Minibinder replacements against an Ignavibacteriota N-terminal domain-containing protein

The binder covered a largely hydrophobic helical surface, edged with lysines, and reached toward neighbouring strands. The target was an N-terminal domain-containing protein from Ignavibacteriota, possibly just one domain of it, and the binder was a helical, 87-residue miniprotein. All structures and binding outcomes here were computed, with no measured affinities behind them.

Target sequence: MNEQKKERIKNLMATLSALTDEEKEQLVAKLGIMNPEGHILSPRNQMLLYFQVGDKPLSVVAGFKQWQEAGRSVMQGERGYLIAVPATSKKENEEVNPEEEPEVYFLWRYVFDISQTKEAVTKVEEGVAA

Starting binder: SYKEARDEVIEVLSEVINDPDVSEGQKKVLQSEIDTVKKEFPEDTEENRDKFIEFVFLQALYLLFIMPDKKAFDKLADILLRLLDEQ

Computed backbone of the complex, before any changes:
């Protein structure tokens, strides 16, 4: 972790520590970042995005491929933000040892806010299909 | 020290798990986080310390979200700031 990231964490924690309980409640009440399906992101991922974006308003986030499936393209030059996606065992289809609990771990995934996307132009050549 | 900070984080998360206002689902998440601290951050190396700092930051944000007050957040914040100052 570089020194700039450490300084950002330090400054953010100091800012959050200075919040009153009322200000904290107002901040938490504004966290409603969702996926394109309208499902609210986990609390961890919402806070992770808040740290990365600061004051920038986020509303709907998804991966590059998810945006394409929703008919939107990530604009050139946009940088994604990282979230943690829970994953089960790599071998979900393989026999599971009944005496051993399944492993849960996190995969880091890039997501983009809807503001970083534009409506996709036609997905087919013009003049042939609608 | 790093090892003392790990033990303090586990203690804070354990206190939150025992809070009657914490839901069963939240307790499950917190227990998973305690297990992660024990499993993933065993040695005091630069890499582990950096990953641990990020982990504690994320836990502090989680506690800020789920708890009605800032007491648990403030405890993790103090630990985190101490770790950052030691570098």
């Amino acid at each position: 972790m570089n020194e700039q990231k450490k300084e950002r964490i330090k400054n953010l924690m100091a800012t959050l520590s200075a919040l009153t309980d009322e200000e904290k409640e107002q901040l938490v009440a504004k966290l409603g970042i969702m996926n394109p399906e309208g499902h609210i992101l986990s609390p961890r991922n919402q806070m992770l995005l808040y740290f990365q974006v600061g004051d920038k308003p986020l509303s709907v986030v998804a991966g590059f491929k998810q945006w394409q499936e929703a008919g939107r393209s990530v604009m050139q030059g946009e940088r994604g933000y990282l979230i943690a996606v829970p994953a089960t065992s790599k071998k979900e289809n393989e026999e599971v040892n009944p005496e051993e609990e399944p492993e849960v771990y996190f995969l880091w995934r890039y997501v983009f806010d809807i503001s970083q996307t534009k409506e996709a132009v036609t997905k087919v050549e013009e003049g042939v299909a609608a | 020290s790093y090892k003392e900070a790990r033990d303090e984080v586990i203690e804070v998360l354990s206190e939150v798990i025992n809070d009657p206002d914490v839901s069963e689902g939240q307790k499950k998440v917190l227990q998973s986080e305690i297990d992660t601290v024990k499993k993933e951050f065993p040695e005091d190396t630069e890499e582990n310390r950096d990953k641990f700092i990020e982990f504690v930051f994320l836990q502090a944000l989680y506690l800020l979200f789920i708890m009605p007050d800032k007491k648990a957040f403030d405890k993790l914040a103090d630990i985190l700031l101490r770790l950052l100052d030691e570098q």

A script chose the replacements. Each mutant was made from and compared with the current lead, initially the starting binder. Replacements always refer to binder residues.

Mutant 1. L84G removed a helix 4 side chain that lay against target K6, I9 and K10. Predicted binding was reduced, and no reliable pose emerged. Glycine probably left the isoleucine and lysine stems uncovered, and may have loosened the helix.

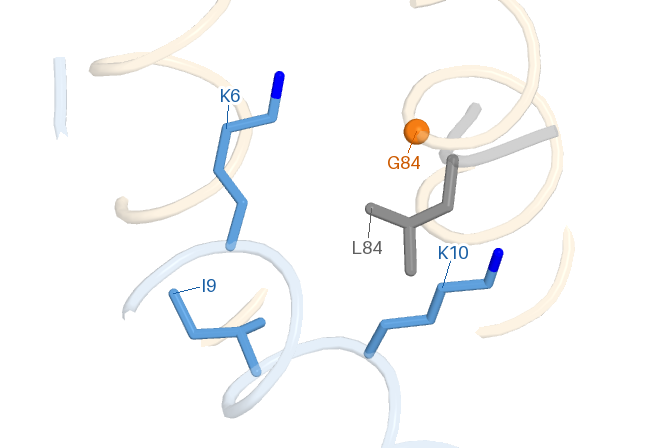
L84G beside target K6, I9 and K10, with the old side chain gray, the new one orange and target residues blue. Only one of the repeated predictions is pictured each time, with dashes for its possible hydrogen bonds; the text counts only contacts that most of the models share.

Mutant 2. K70W replaced a helix 4 lysine that hydrogen-bonded to the backbone of target S17. Predicted affinity fell. The complex could not be modelled confidently, but a rigid indole may be unable to mimic lysine's flexible reach.

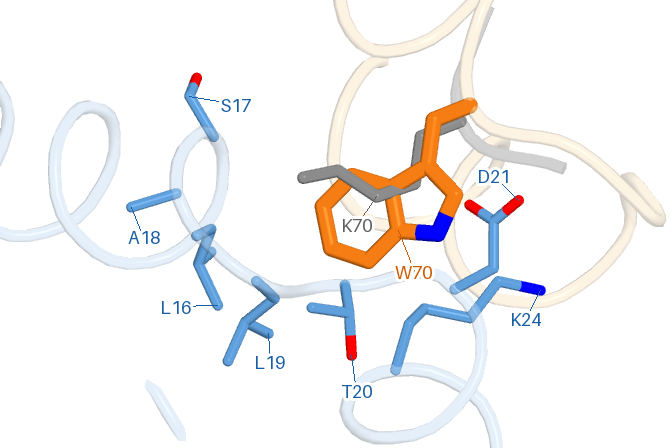
K70W near target L16, S17 and K24.

Mutant 3. L61I altered a helix 3 contact with target L16 and F51. Predicted binding was essentially unchanged. Isoleucine kept both partners and added target L48, while binder E54 gained a salt bridge to target R79. This greasy patch apparently accepted either shape, though the lead retained leucine.

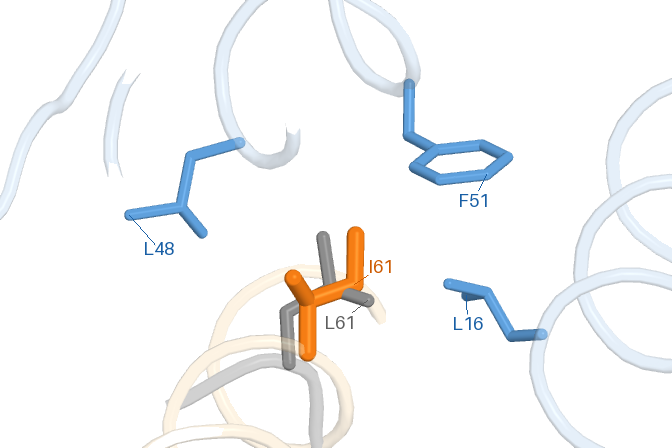
L61I among target L16, L48 and F51.

Mutant 4. E33D, L58A and L84A came together. E33 in helix 2 had no consistent partner, L58 in helix 3 grazed target L48 and W108, and L84 covered target K6, I9 and K10. The mutant was predicted to bind more weakly, and its pose was uncertain. Shortening L84 was a plausible cause, given mutant 1, but was not isolated.

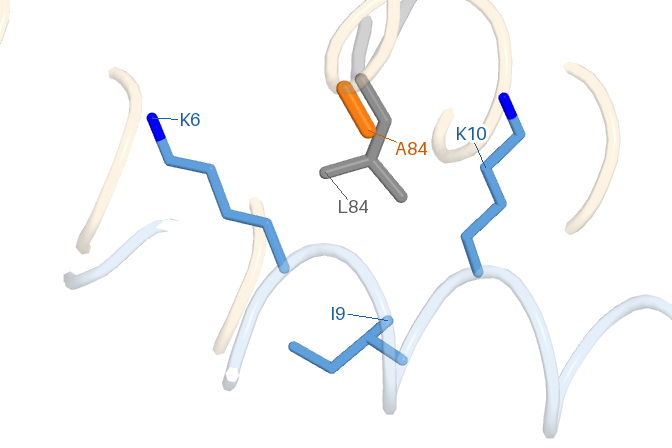
L84A beside target K6, I9 and K10.

Mutant 5. L80M changed a helix 4 leucine resting on target I9 and M13. Predicted affinity dropped, with no dependable pose. Methionine is also hydrophobic, so the site may prefer leucine's compact, branched shape.

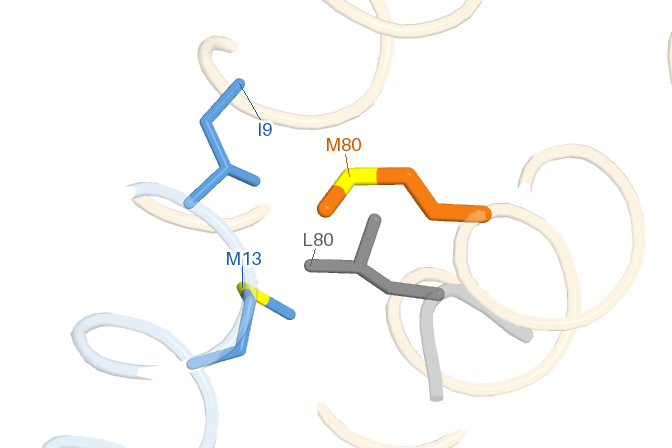
L80M next to target I9 and M13.

Mutant 6. F73L exchanged the helix 4 ring that spanned target M13, L16 and S17. Predicted binding stayed about level, and the lead was kept. Leucine held only target L16, but binder A60, L58 and Y62 picked up target M13, W108 and R44, respectively, perhaps compensating.

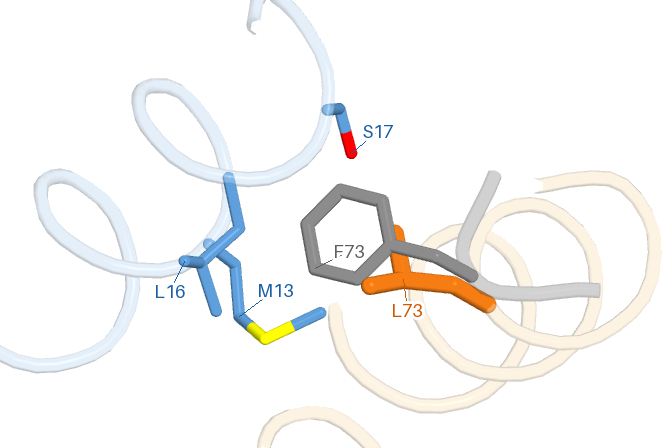
F73L facing target M13, L16 and S17.

Mutant 7. I34V trimmed a helix 2 residue with no lasting target contact. Predicted binding was improved, making this the current lead. Valine had no steady partner either, although binder V29 now met target Y105. A small shift of helix 2 was possible, but the contacts gave no direct explanation.

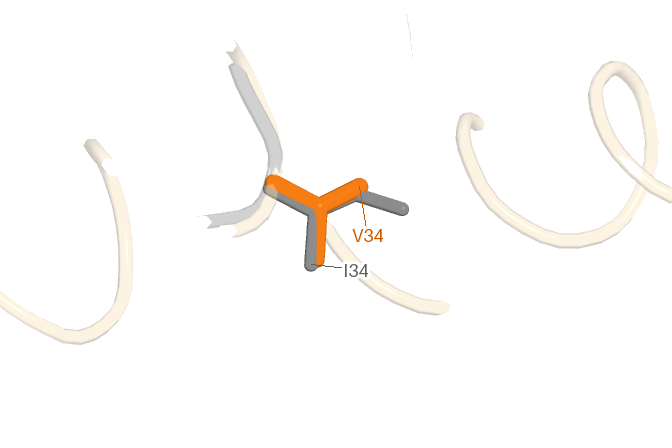
I34V, with no target residue close enough to draw.

Mutant 8. E33R, D50E and F65L were combined. E33 brushed target W108. In helix 3, D50 lay against target M1 and hydrogen-bonded to its backbone, while F65 contacted target L16, K24, M47 and L48 and made a backbone hydrogen bond to target R44. Predicted affinity fell sharply, leaving no trustworthy pose. Losing the broad phenyl ring may have mattered, but the replacements could not be separated.

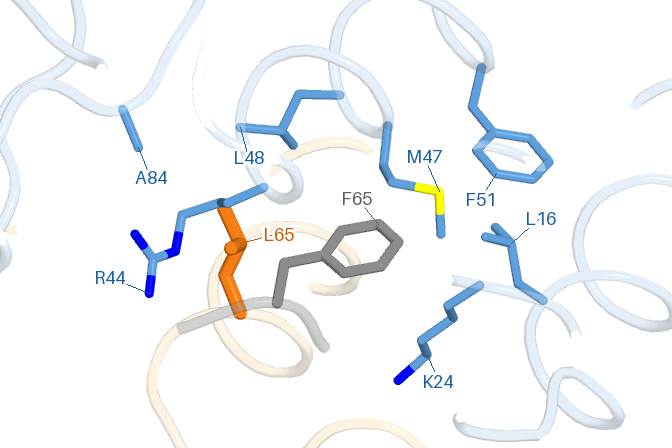
F65L among target L16, K24, R44, M47 and L48.

Mutant 9. D50V, A60W and L84K affected the hydrogen bond to target M1, a glancing helix 3 contact with target M13, and the packing on target K6, I9 and K10, respectively. Predicted binding was greatly reduced. No pose was convincing. Valine's lack of a polar side chain, crowding by tryptophan and a positive charge beside target lysines could each have contributed.

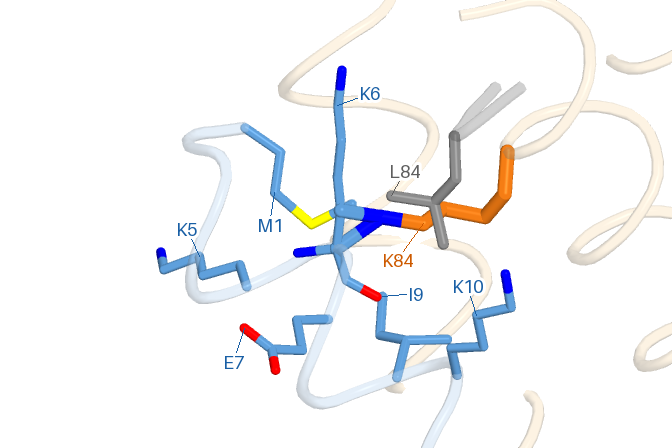
L84K near target K6, I9 and K10.

Mutant 10. F73S put a small polar group in place of the ring on target M13, L16 and S17. Weaker binding was predicted. Serine made no steady contact, and binder F57, F65 and K70 lost packing on target L16, K24 and S17, respectively, though F57 gained target I9. Since leucine had been tolerated, position 73 seemed to need hydrophobic bulk more than aromaticity.

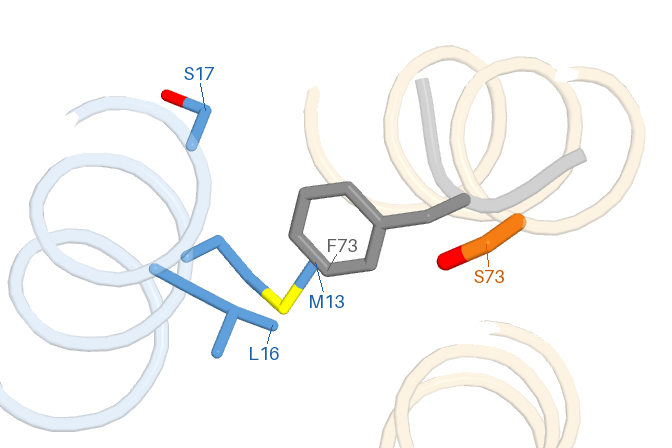
F73S opposite target M13, L16 and S17.

Mutant 11. Q26Y, D50E and F73Y were introduced together. Q26 in helix 2 lay on target Y105 and hydrogen-bonded to the target F106 backbone, D50 held target M1, and F73 covered target M13, L16 and S17. Predicted affinity declined. Y26 had no stable partner, and E50 still touched M1 but without the hydrogen bond. Y73 kept L16 and S17 and bonded to the M13 backbone. Binder F57 lost target L16, and binder Y62 lost target A84 and F106. The missing hydrogen bonds offered one possible explanation.

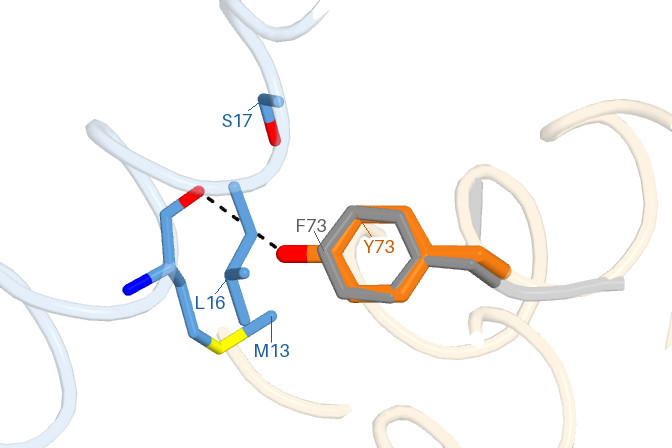
F73Y alongside target M13, L16 and S17.

Mutant 12. G25F, L61I and K70N shared one mutant. G25 in helix 2 skimmed target Y105, L61 sat on target L16, L48 and F51, and K70 touched and hydrogen-bonded to target S17. The design was predicted to bind far more weakly and had no reliable pose. L61I alone had been neutral earlier, so suspicion fell on added bulk at 25 or shorter reach at 70.

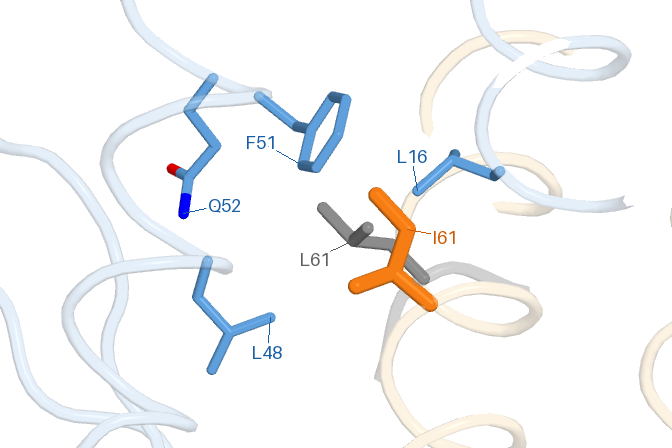
L61I near target L16, L48, F51 and Q52.

Mutant 13. S23P changed a loop residue just before helix 2 that lightly touched target V104 and Y105. Predicted affinity rose markedly, and this became the current lead. Proline settled against target E103 and binder Q59 reached target W108, while binder K70 lost its packing on target S17. Proline's constrained backbone may have steadied the loop beside the target strands.

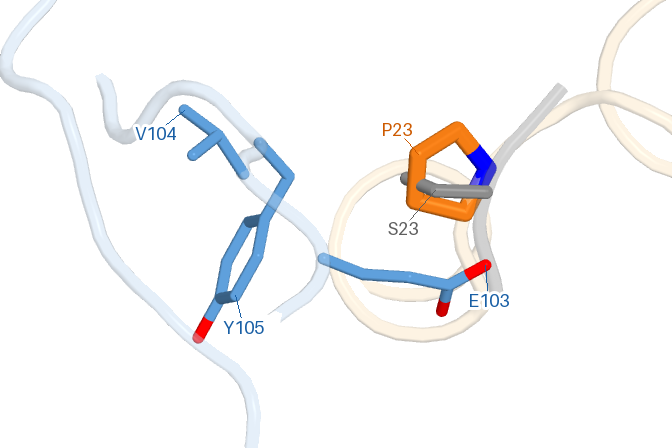
S23P beside target E103, V104 and Y105.

Mutant 14. F57Q, L58E and Q87N were made at once. In helix 3, F57 covered target L12, M13 and L16, and L58 met target Q52 and L82. The terminal Q87 touched target K6 and made a backbone hydrogen bond to it. Predicted binding was much reduced. Q57 contacted target I9 instead, E58 only grazed target L82 and W108, and N87 hardly reached K6. Binder contacts from V29 to target Y105, and from E33 and Q59 to target W108, also disappeared. Polar groups may have been costly on this hydrophobic face.

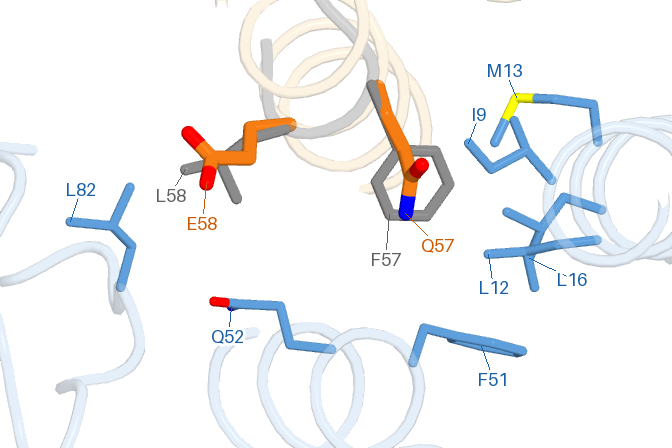
F57Q and L58E near target I9, L12, M13, L16, Q52 and L82.

Mutant 15. F57Q alone replaced the ring over target L12, M13 and L16. Predicted affinity hardly moved, so the lead stood. Glutamine lay against target I9 and L12, and binder L81 gained target M13, although binder E33 and Q59 lost their packing on target W108. Glutamine's methylene groups perhaps supplied enough cover, and F57Q by itself did not account for mutant 14.

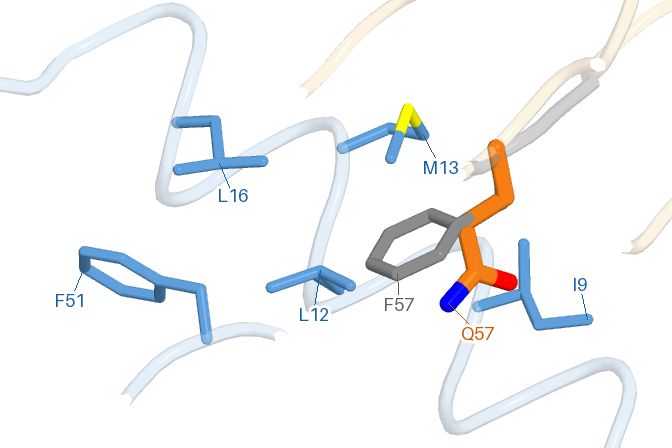
F57Q among target I9, L12, M13, L16 and F51.

Mutant 16. A5L, L63M and A77S fell in helices 1, 3 and 4. A5 and L63 had no regular target partner, and A77 just reached target M13. This mutant was predicted to bind more tightly and became the current lead. L5 and M63 still lacked steady contacts, while S77 brushed target M13 and S17. Binder E33 traded packing on target W108 for a hydrogen bond, binder F65 gained target L19, and binder I66 gained target R44. Binder Q59 and Y62 lost target W108 and A84, respectively. The effect looked indirect and could not be assigned to one replacement.

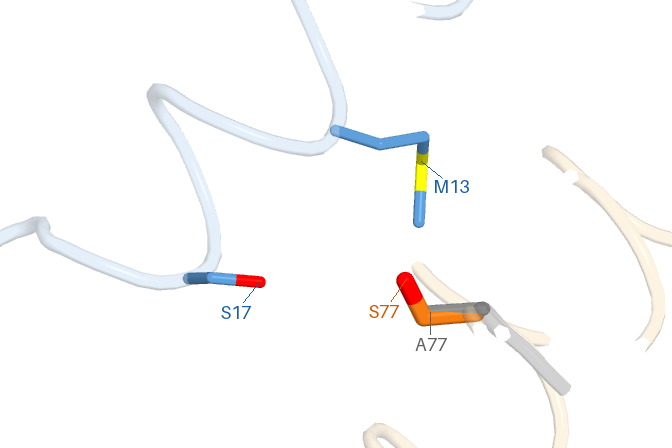
A77S next to target M13 and S17.

Mutant 17. Q87N shortened the terminal residue, which by then had no steady contact. Predicted binding was effectively unchanged, and the replacement was not kept. N87 made a backbone hydrogen bond to target K6, perhaps worth little at a mobile chain end. This left L58E as the likeliest culprit in mutant 14, although it was never tested alone.

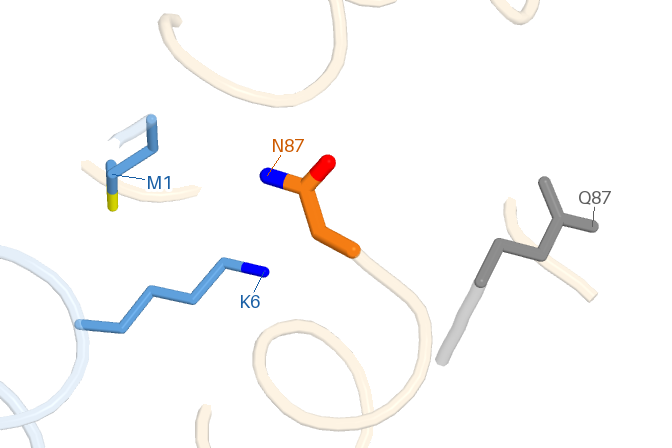
Q87N near target M1 and K6.

Mutant 16 was the best design overall, carrying A5L, S23P, I34V, L63M and A77S. Its interface was modelled confidently, and its predicted binding was greatly improved over the start.

Final binder: SYKELRDEVIEVLSEVINDPDVPEGQKKVLQSEVDTVKKEFPEDTEENRDKFIEFVFLQALYMLFIMPDKKAFDKLSDILLRLLDEQ

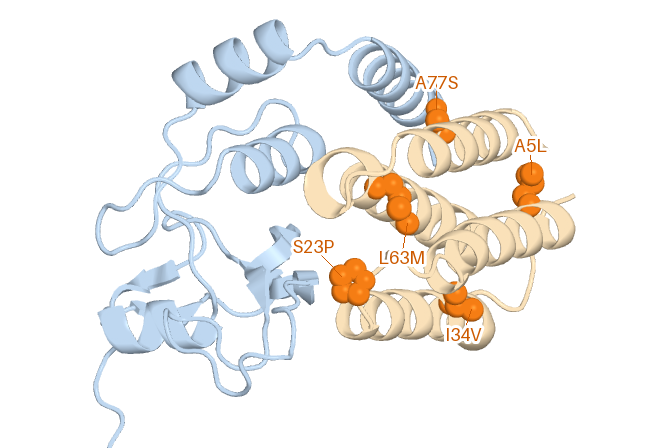
The final complex, with the target pale blue, the binder pale orange and side chains differing from the start as orange spheres.

The predictions favored hydrophobic cover over target I9, M13, L16, L48 and F51. On the binder, that meant leucine at 80 and 84, phenylalanine or leucine at 73, and leucine or isoleucine at 61, while 57 tolerated glutamine. Binder F65 and I66 extended this cover, though neither was changed alone. Beside the target strands, proline at 23 was favored, with binder Q26 and Y62 hydrogen-bonding to the target F106 backbone and binder E33 to target W108.

Around the edge, the final model retained binder D50 on target M1 and salt bridges, never directly tested, from binder E54 to target K5 and R79 and from binder D85 to target K10. Valine at 34 helped without steady contact. The predictions argued against glycine at 84, methionine at 80, serine at 73 and tryptophan at 70. From combined mutants only, they also suggested avoiding charge at 58 or 84, extra bulk at 25 or 60, and replacement of Q26, D50 or F65.